Scientist: What surface does this minibinder cover on its target, the DUF1102 domain-containing protein from Natrialbaceae?

Colleague: An exposed strand, neighboring loops and part of the N-terminal stretch. Every structure and outcome here is computed, with no binder made or assayed.

Scientist: The target sequence is MKRRSVLVSLGTIVAGGGAALGTGAFSSVEAERTVTVETAGDANAFLALTPASGASDYVDDTGDTIVIDISGNSEGATGVNQNSLTSFDALVTVTNQGTNDVDSVTLTIQGDNGEGELLTPNPTSFGDGDFPDNGDASVLAPGETVSFGLEIELRADQINDTVAAYDNGDIDSANFEPTILIEATTA

The starting binder is LIINEKYDFDEKERAIFEKIISQFPGLNITHYETVTLNGKETEARFEIKDGKLVEVYLPDDFFQ

Structure prediction before any mutation:
């Protein structure tokens, strides 16, 4: 069925409960809902990965790799809602620290348990027209940045129940070991 | 067509998106969930920016 969206006029809706709960603590390792980010591609592409603006509570850059934790800022494994589709528009910022223009960045989900059925990078690629328009939107010039997020599909009518990383509308943490692979090419 | 209609969320309905906001403050989120609004099971899209719900998109027949 084709759906036309209807804008509901909201006024300012209270987010006060969130302020009381939003203390910003990084979720513990008990969350078991982490996504590793790795880079590959051209030997001349040197990408730095940092938390996007507002994402430092969910993105750990203190280790050898970037880790995204989608468990939220509350205790327990309640992060993204079950049986929902949740899309974050910016979690990780990618900076070209090299000396060459980058003309393509692609993002793919890797994992052995069907994690790619649940997760989609947002976006899945940056190409011509997607980069900062500081004179040339066809490349990511040295020092320029793009940011990506993540889409998490948990709706039961969208996910095959044989997907090992998925259990009854939720992530099955025992089978959830995804990697976002970032591949870049230079111009 | 954008329709400037107002819908007063009750306490249970507000809890739906307040939960999302409270778990991910500071993030921009588009969230799709089937929820009960005005006694109807409704497929809704919530747009959250800067810790605030800024838009809700409902099926065309929600107000009919």
């Amino acid at each position: 069925m084709k759906r036309r969206s209807v804008l509901v006029s909201l006024g300012t809706i209270v987010a006060g409960g969130g302020a009381a709960l939003g203390t910003g603590a990084f979720s513990s390792v008990e969350a078991e809902r982490t996504v590793t980010v790795e880079t590959a591609g051209d030997a001349n592409a040197f990408l730095a990965l940092t938390p996007a603006s507002g994402a430092s509570d969910y993105v750990d850059d203190t280790g050898d790799t970037i880790v995204i934790d989608i468990s939220g800022n509350s205790e327990g494994a309640t992060g993204v809602n079950q049986n929902s589709l949740t899309s974050f528009d910016a979690l990780v910022t990618v900076t070209n620290q090299g000396t060459n223009d980058v003309d393509s960045v692609t993002l793919t989900i890797q994992g052995d348990n069907g994690e790619g059925e649940l997760l989609t990078p947002n976006p899945t690629s940056f190409g011509d027209g997607d980069f900062p328009d500081n004179g040339d939107a066809s490349v990511l010039a040295p020092g320029e940045t793009v940011s990506f997020g993540l889409e998490i599909e948990l709706r039961a009518d969208q996910i095959n129940d044989t997907v090992a990383a998925y259990d009854n509308g939720d992530i099955d943490s025992a089978n959830f070991e995804p990697t976002i692979l970032i591949e870049a090419t230079t111009a | 067509l954008i329709i400037n209609e107002k819908y007063d969320f009750d306490e249970k309905e507000r809890a739906i998106f307040e939960k999302i906001i409270s778990q991910f403050p500071g993030l921009n989120i588009t969230h799709y969930e089937t929820v009960t609004l005005n006694g109807k099971e409704t497929e809704a899209r919530f747009e959250i920016k800067d810790g605030k719900l800024v838009e809700v998109y409902l099926p065309d027949d929600f107000f009919q």

The first variant combines S22G, N28S and I29G. Binder Ser22 touches target Leu21 and makes a backbone hydrogen bond to Asn73. Binder Asn28 pairs backbones with target Asp89, and binder Ile29 rests against target Phe88. What happens?

Colleague: Predicted affinity rises, so this becomes the template, the design that further replacements build on. Ser28 keeps the backbone pairing, while both glycines only graze the target. Smaller residues may let the chain settle differently, but no single replacement can take the credit.

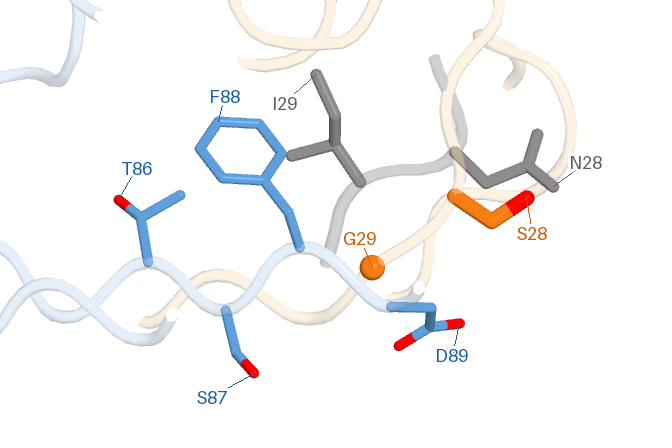
N28S and I29G near target Thr86, Ser87, Phe88 and Asp89, with old side chains gray, new ones orange and target residues blue. The close-ups each come from a single predicted structure, whose polar contacts are dashed; only those that persist from model to model count as bonds in the text.

Scientist: What about F9M? The binder's loop residue Phe9 lies against target Val8.

Colleague: The variant is far inferior by the score, and the model cannot place it reliably. Flexible methionine may fill that space less well than a rigid ring.

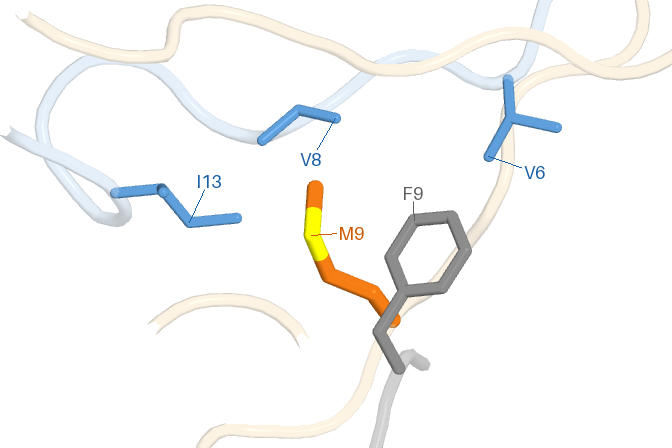
F9M overlaid on the template's pose, near target Val6, Val8 and Ile13.

Scientist: And S28A with E43W? Binder Ser28 pairs with target Asp89, and binder Glu43, on the second strand, forms a salt bridge with target Arg155.

Colleague: Predicted affinity falls sharply, with no dependable placement. Tryptophan cannot form that salt bridge and alanine lacks serine's hydroxyl, so either could be responsible.

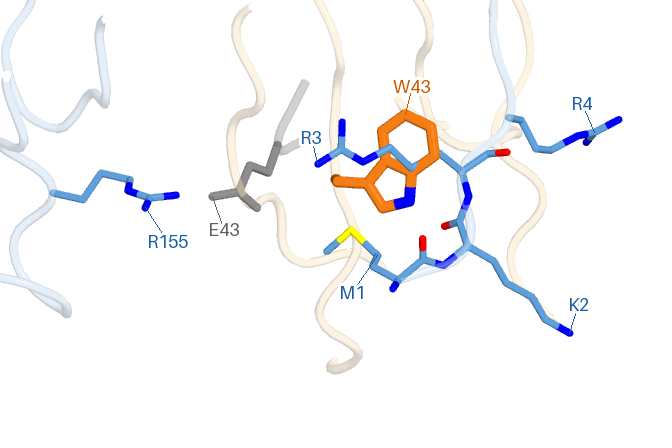
E43W overlaid on the template's pose, near target Met1, Lys2, Arg3, Arg4 and Arg155.

Scientist: Suppose we take S28N and D60E. Binder Ser28 has that same pairing, and binder Asp60 brushes target Lys2, Arg3 and Arg4.

Colleague: That variant is much less likely to bind, by the model, and its position is uncertain. Asn28 paired with target Asp89 in the starting design, and glutamate keeps the charge, so the contacts offer no clear explanation.

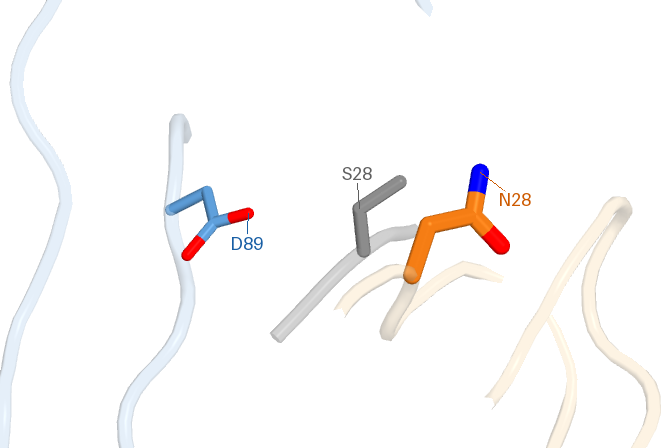
S28N overlaid on the template's pose, beside target Asp89.

Scientist: How does F9W fare, replacing the binder ring that meets target Val8?

Colleague: Predicted affinity falls steeply, and no trustworthy arrangement emerges. Tryptophan may be too bulky. Taken with methionine, it suggests that hydrophobicity alone is not enough here.

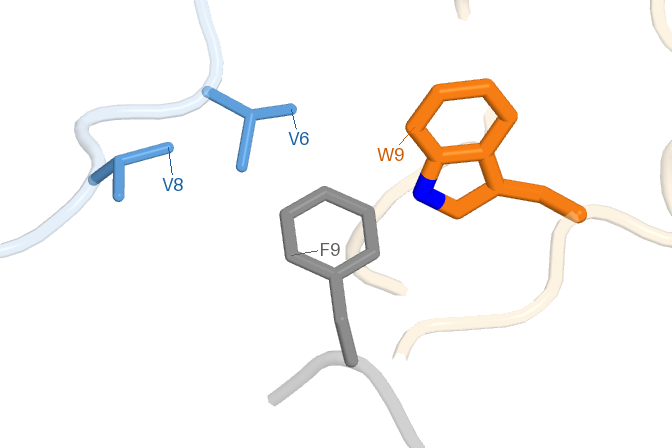
F9W overlaid on the template's pose, near target Val6 and Val8.

Scientist: Consider Y32N and G51L. Tyr32, on the binder's first strand, pairs backbones with target Leu85 and leans against it. Binder Gly51 skims target Ala15.

Colleague: By the score it is far inferior, without a credible docked position. Asparagine offers leucine little nonpolar surface, and replacing a loop glycine could strain the binder's fold.

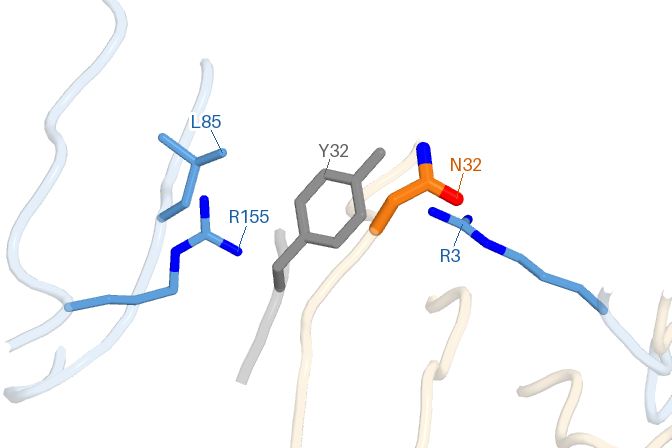
Y32N overlaid on the template's pose, near target Arg3, Leu85 and Arg155.

Scientist: What of Y32M with F63E? Binder Tyr32 sits against target Leu85, and binder Phe63 against target Val6.

Colleague: The model finds it much less likely to bind and cannot settle on a placement. Two aromatic rings leave nonpolar partners, one giving way to a charge, and either loss might matter.

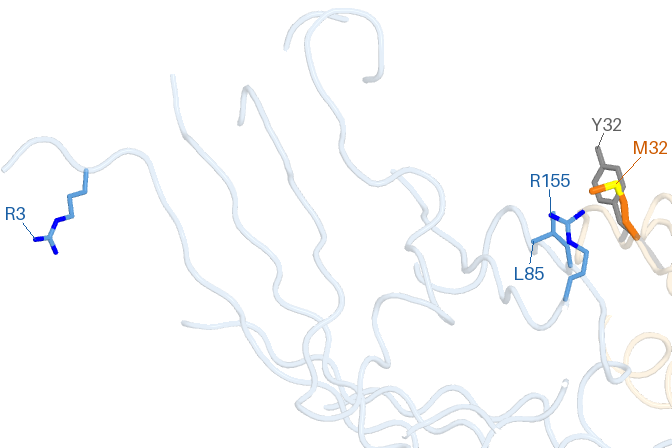
Y32M near target Arg3, Leu85 and Arg155.

Scientist: And F9I with L27V? Binder Phe9 touches target Val8, while the binder's loop residue Leu27 nestles among target Ala55, Tyr58, Phe88 and Leu91.

Colleague: This variant is superior by the score and becomes the template. Ile9 just reaches target Ile13, and Val27 keeps target Ala55 and Phe88. Compact, branched side chains may fit these spots better, though their separate effects are unknown.

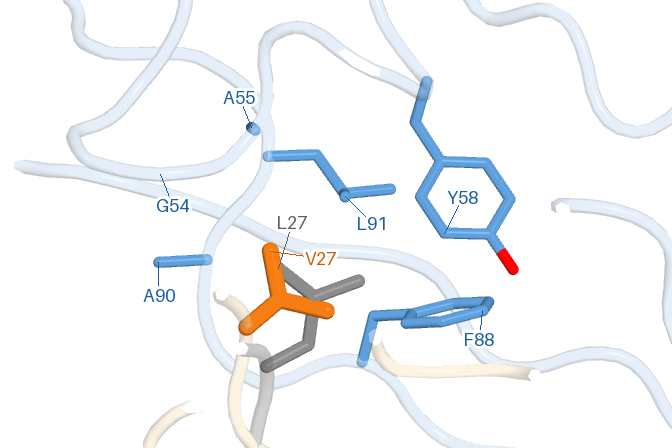
L27V among target Gly54, Ala55, Tyr58, Phe88, Ala90 and Leu91.

Scientist: What does L58F do? Binder Leu58 has only glancing contact with target Arg4 and Val6.

Colleague: Predicted affinity rises, and Phe58 is carried forward. It makes no lasting target contact, but the binder shifts. The backbones of binder Ile20 and Ile21 now hydrogen-bond to target Asn81, and binder Leu37 meets target Ile13, while binder Gln23 loses several contacts. The ring may act indirectly, through the binder's own packing.

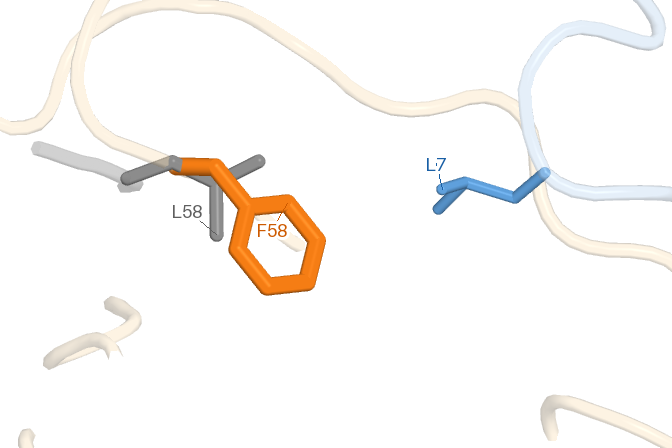
L58F near target Leu7, with the previous binder overlaid on the new pose.

Scientist: Then take L37Y with F58L. Binder Leu37 lies against target Leu10 and Ile13, and binder Phe58 has no regular partner on the target.

Colleague: Predicted affinity is essentially unchanged, so the template stays. Tyr37 keeps target Ile13 and hydrogen-bonds to target Ser9, and binder Gln23 gains contacts with target Tyr58 and Thr78. Those gains may offset giving up Phe58.

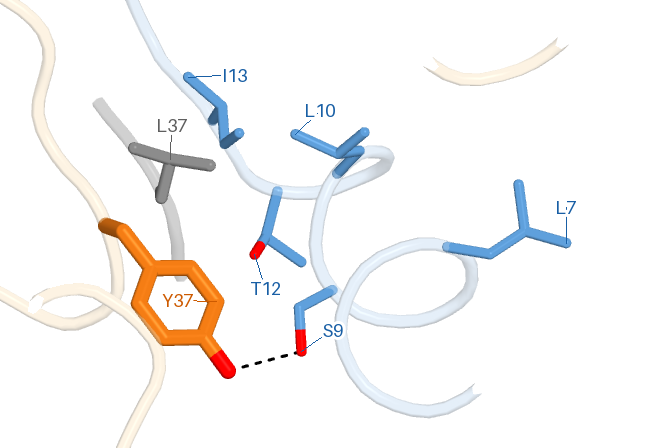
L37Y near target Leu7, Ser9, Leu10, Thr12 and Ile13.

Scientist: How about H31D? His31, on the binder's first strand, hydrogen-bonds to target Thr86.

Colleague: It is far inferior by the score. Yet Asp31 still bonds to that threonine, and binder Leu37 and Phe63 even gain contacts, so the contacts do not explain the drop. Perhaps a negative charge is costly to shield from water there.

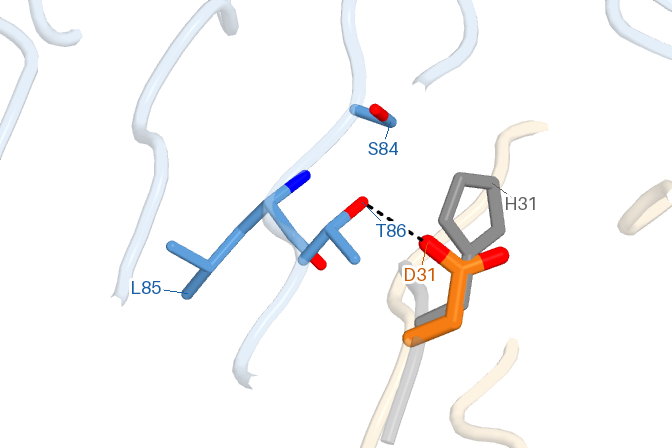
H31D beside target Ser84, Leu85 and Thr86.

Scientist: What about Y7Q and E43P? Binder Tyr7 makes no consistent target contact, and binder Glu43 has its salt bridge with target Arg155.

Colleague: The variant is less likely to bind, by the model, and sits in a different pose. Gln7 stays clear of the target, and Pro43 only grazes target Met1. The lost salt bridge is a plausible cause, as is proline disrupting a strand, though Y7Q may contribute.

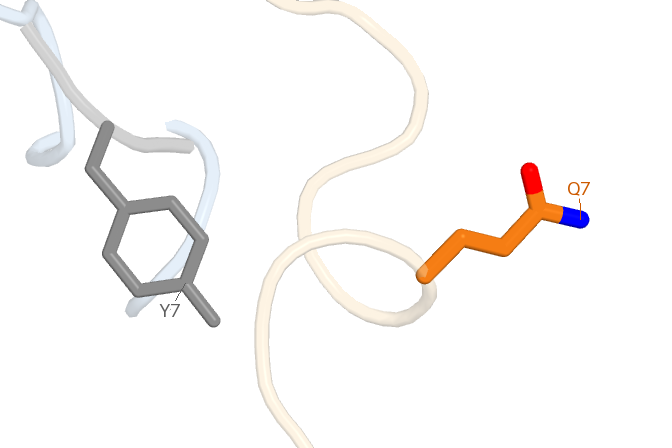
Y7Q with the template overlaid on the new pose, and no target residue near enough to draw.

Scientist: Now E5I, K6F and F63A. Binder Glu5 forms a salt bridge with target Arg3, binder Lys6 brushes target Lys2, and binder Phe63 currently has no stable target contact.

Colleague: Predicted affinity falls. Ile5 loses the salt bridge, while Phe6 and Ala63 only skim target Ser9 and Val6, respectively. The binder shifts, and its Ile20 and Ile21 release target Asn81. Those lost polar contacts probably outweigh the ones binder Gln23 regains.

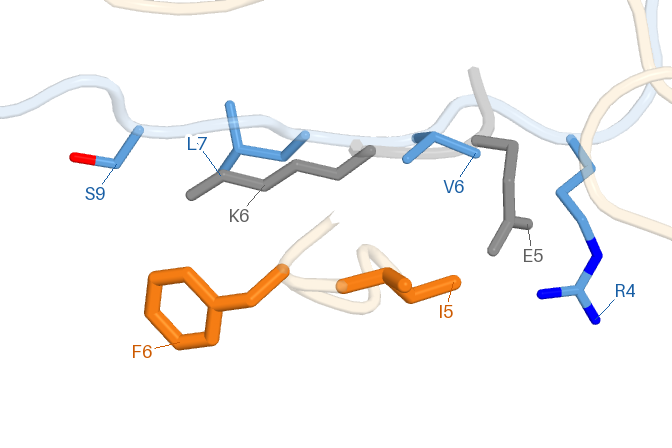
E5I and K6F near target Arg4, Val6, Leu7 and Ser9, with the template overlaid on the new pose.

Scientist: And Y32M with N38S? Binder Tyr32 pairs with and covers target Leu85, and binder Asn38 touches target Thr12.

Colleague: Predicted affinity falls a long way, leaving the placement unresolved. Every variant lacking Tyr32 fares badly, which suggests its ring matters, but each carries another replacement too.

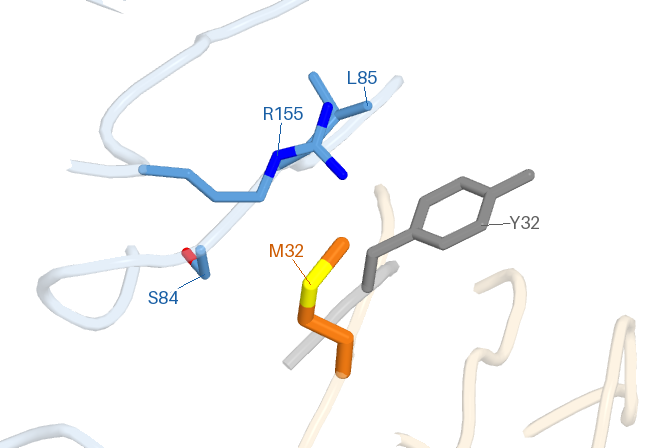
Y32M overlaid on the template's pose, near target Ser84, Leu85 and Arg155.

Scientist: What follows from I21K and E33L? The backbone of Ile21, in the binder's helix, hydrogen-bonds to target Asn81. Binder Glu33 bonds to the same residue and touches target Ser84.

Colleague: The variant is far less likely to bind, by the model, which finds no convincing position for it. Leucine's side chain cannot hydrogen-bond, and lysine might disturb how the helix packs, so either could loosen the hold on target Asn81.

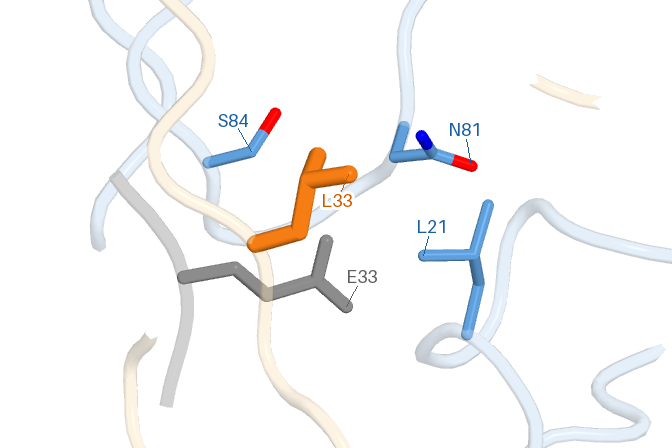
E33L near target Leu21, Asn81 and Ser84.

Scientist: Which design is best overall?

Colleague: The template carrying F9I, S22G, L27V, N28S, I29G and L58F. It is far superior to the start by the score, and its interface is predicted with confidence.

Its sequence is LIINEKYDIDEKERAIFEKIIGQFPGVSGTHYETVTLNGKETEARFEIKDGKLVEVYFPDDFFQ

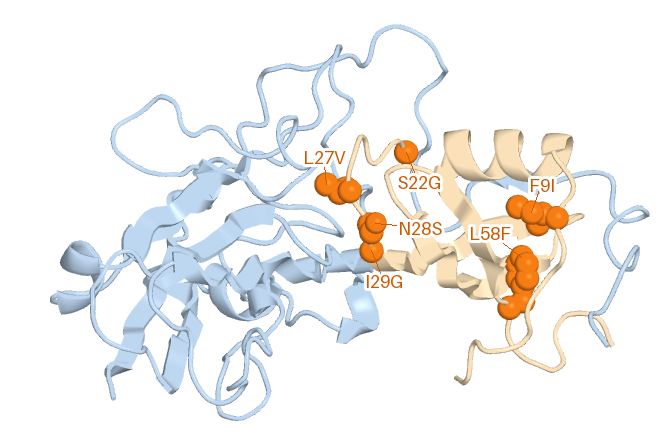
The final complex, with the target pale blue, the binder pale orange and side chains that differ from the start as orange spheres.

Scientist: So what does this target want from a binder?

Colleague: The predictions favor backbone pairing of binder Ser28, Thr30 and Tyr32 with target Asp89, Ser87 and Leu85. Alongside, they favor an aromatic ring at binder position 32, histidine at 31 for target Thr86, and hydrogen bonds to target Asn81 from binder Glu33 and the helix backbone.

Nonpolar side chains flank that strand. Binder Phe24 and Val27 cover target Phe88, while binder Phe17, Ile20 and Leu37 gather around target Ile13. Acidic residues at binder positions 5 and 43 meet target Arg3 and Arg155. Phenylalanine is favored at binder position 58, apparently indirectly.

The predictions argue against methionine or tryptophan at binder position 9 and aspartate at 31, each seen in isolation. Less certainly, since those replacements come in combinations, they argue against removing the binder's Tyr32, Glu33 or either salt bridge.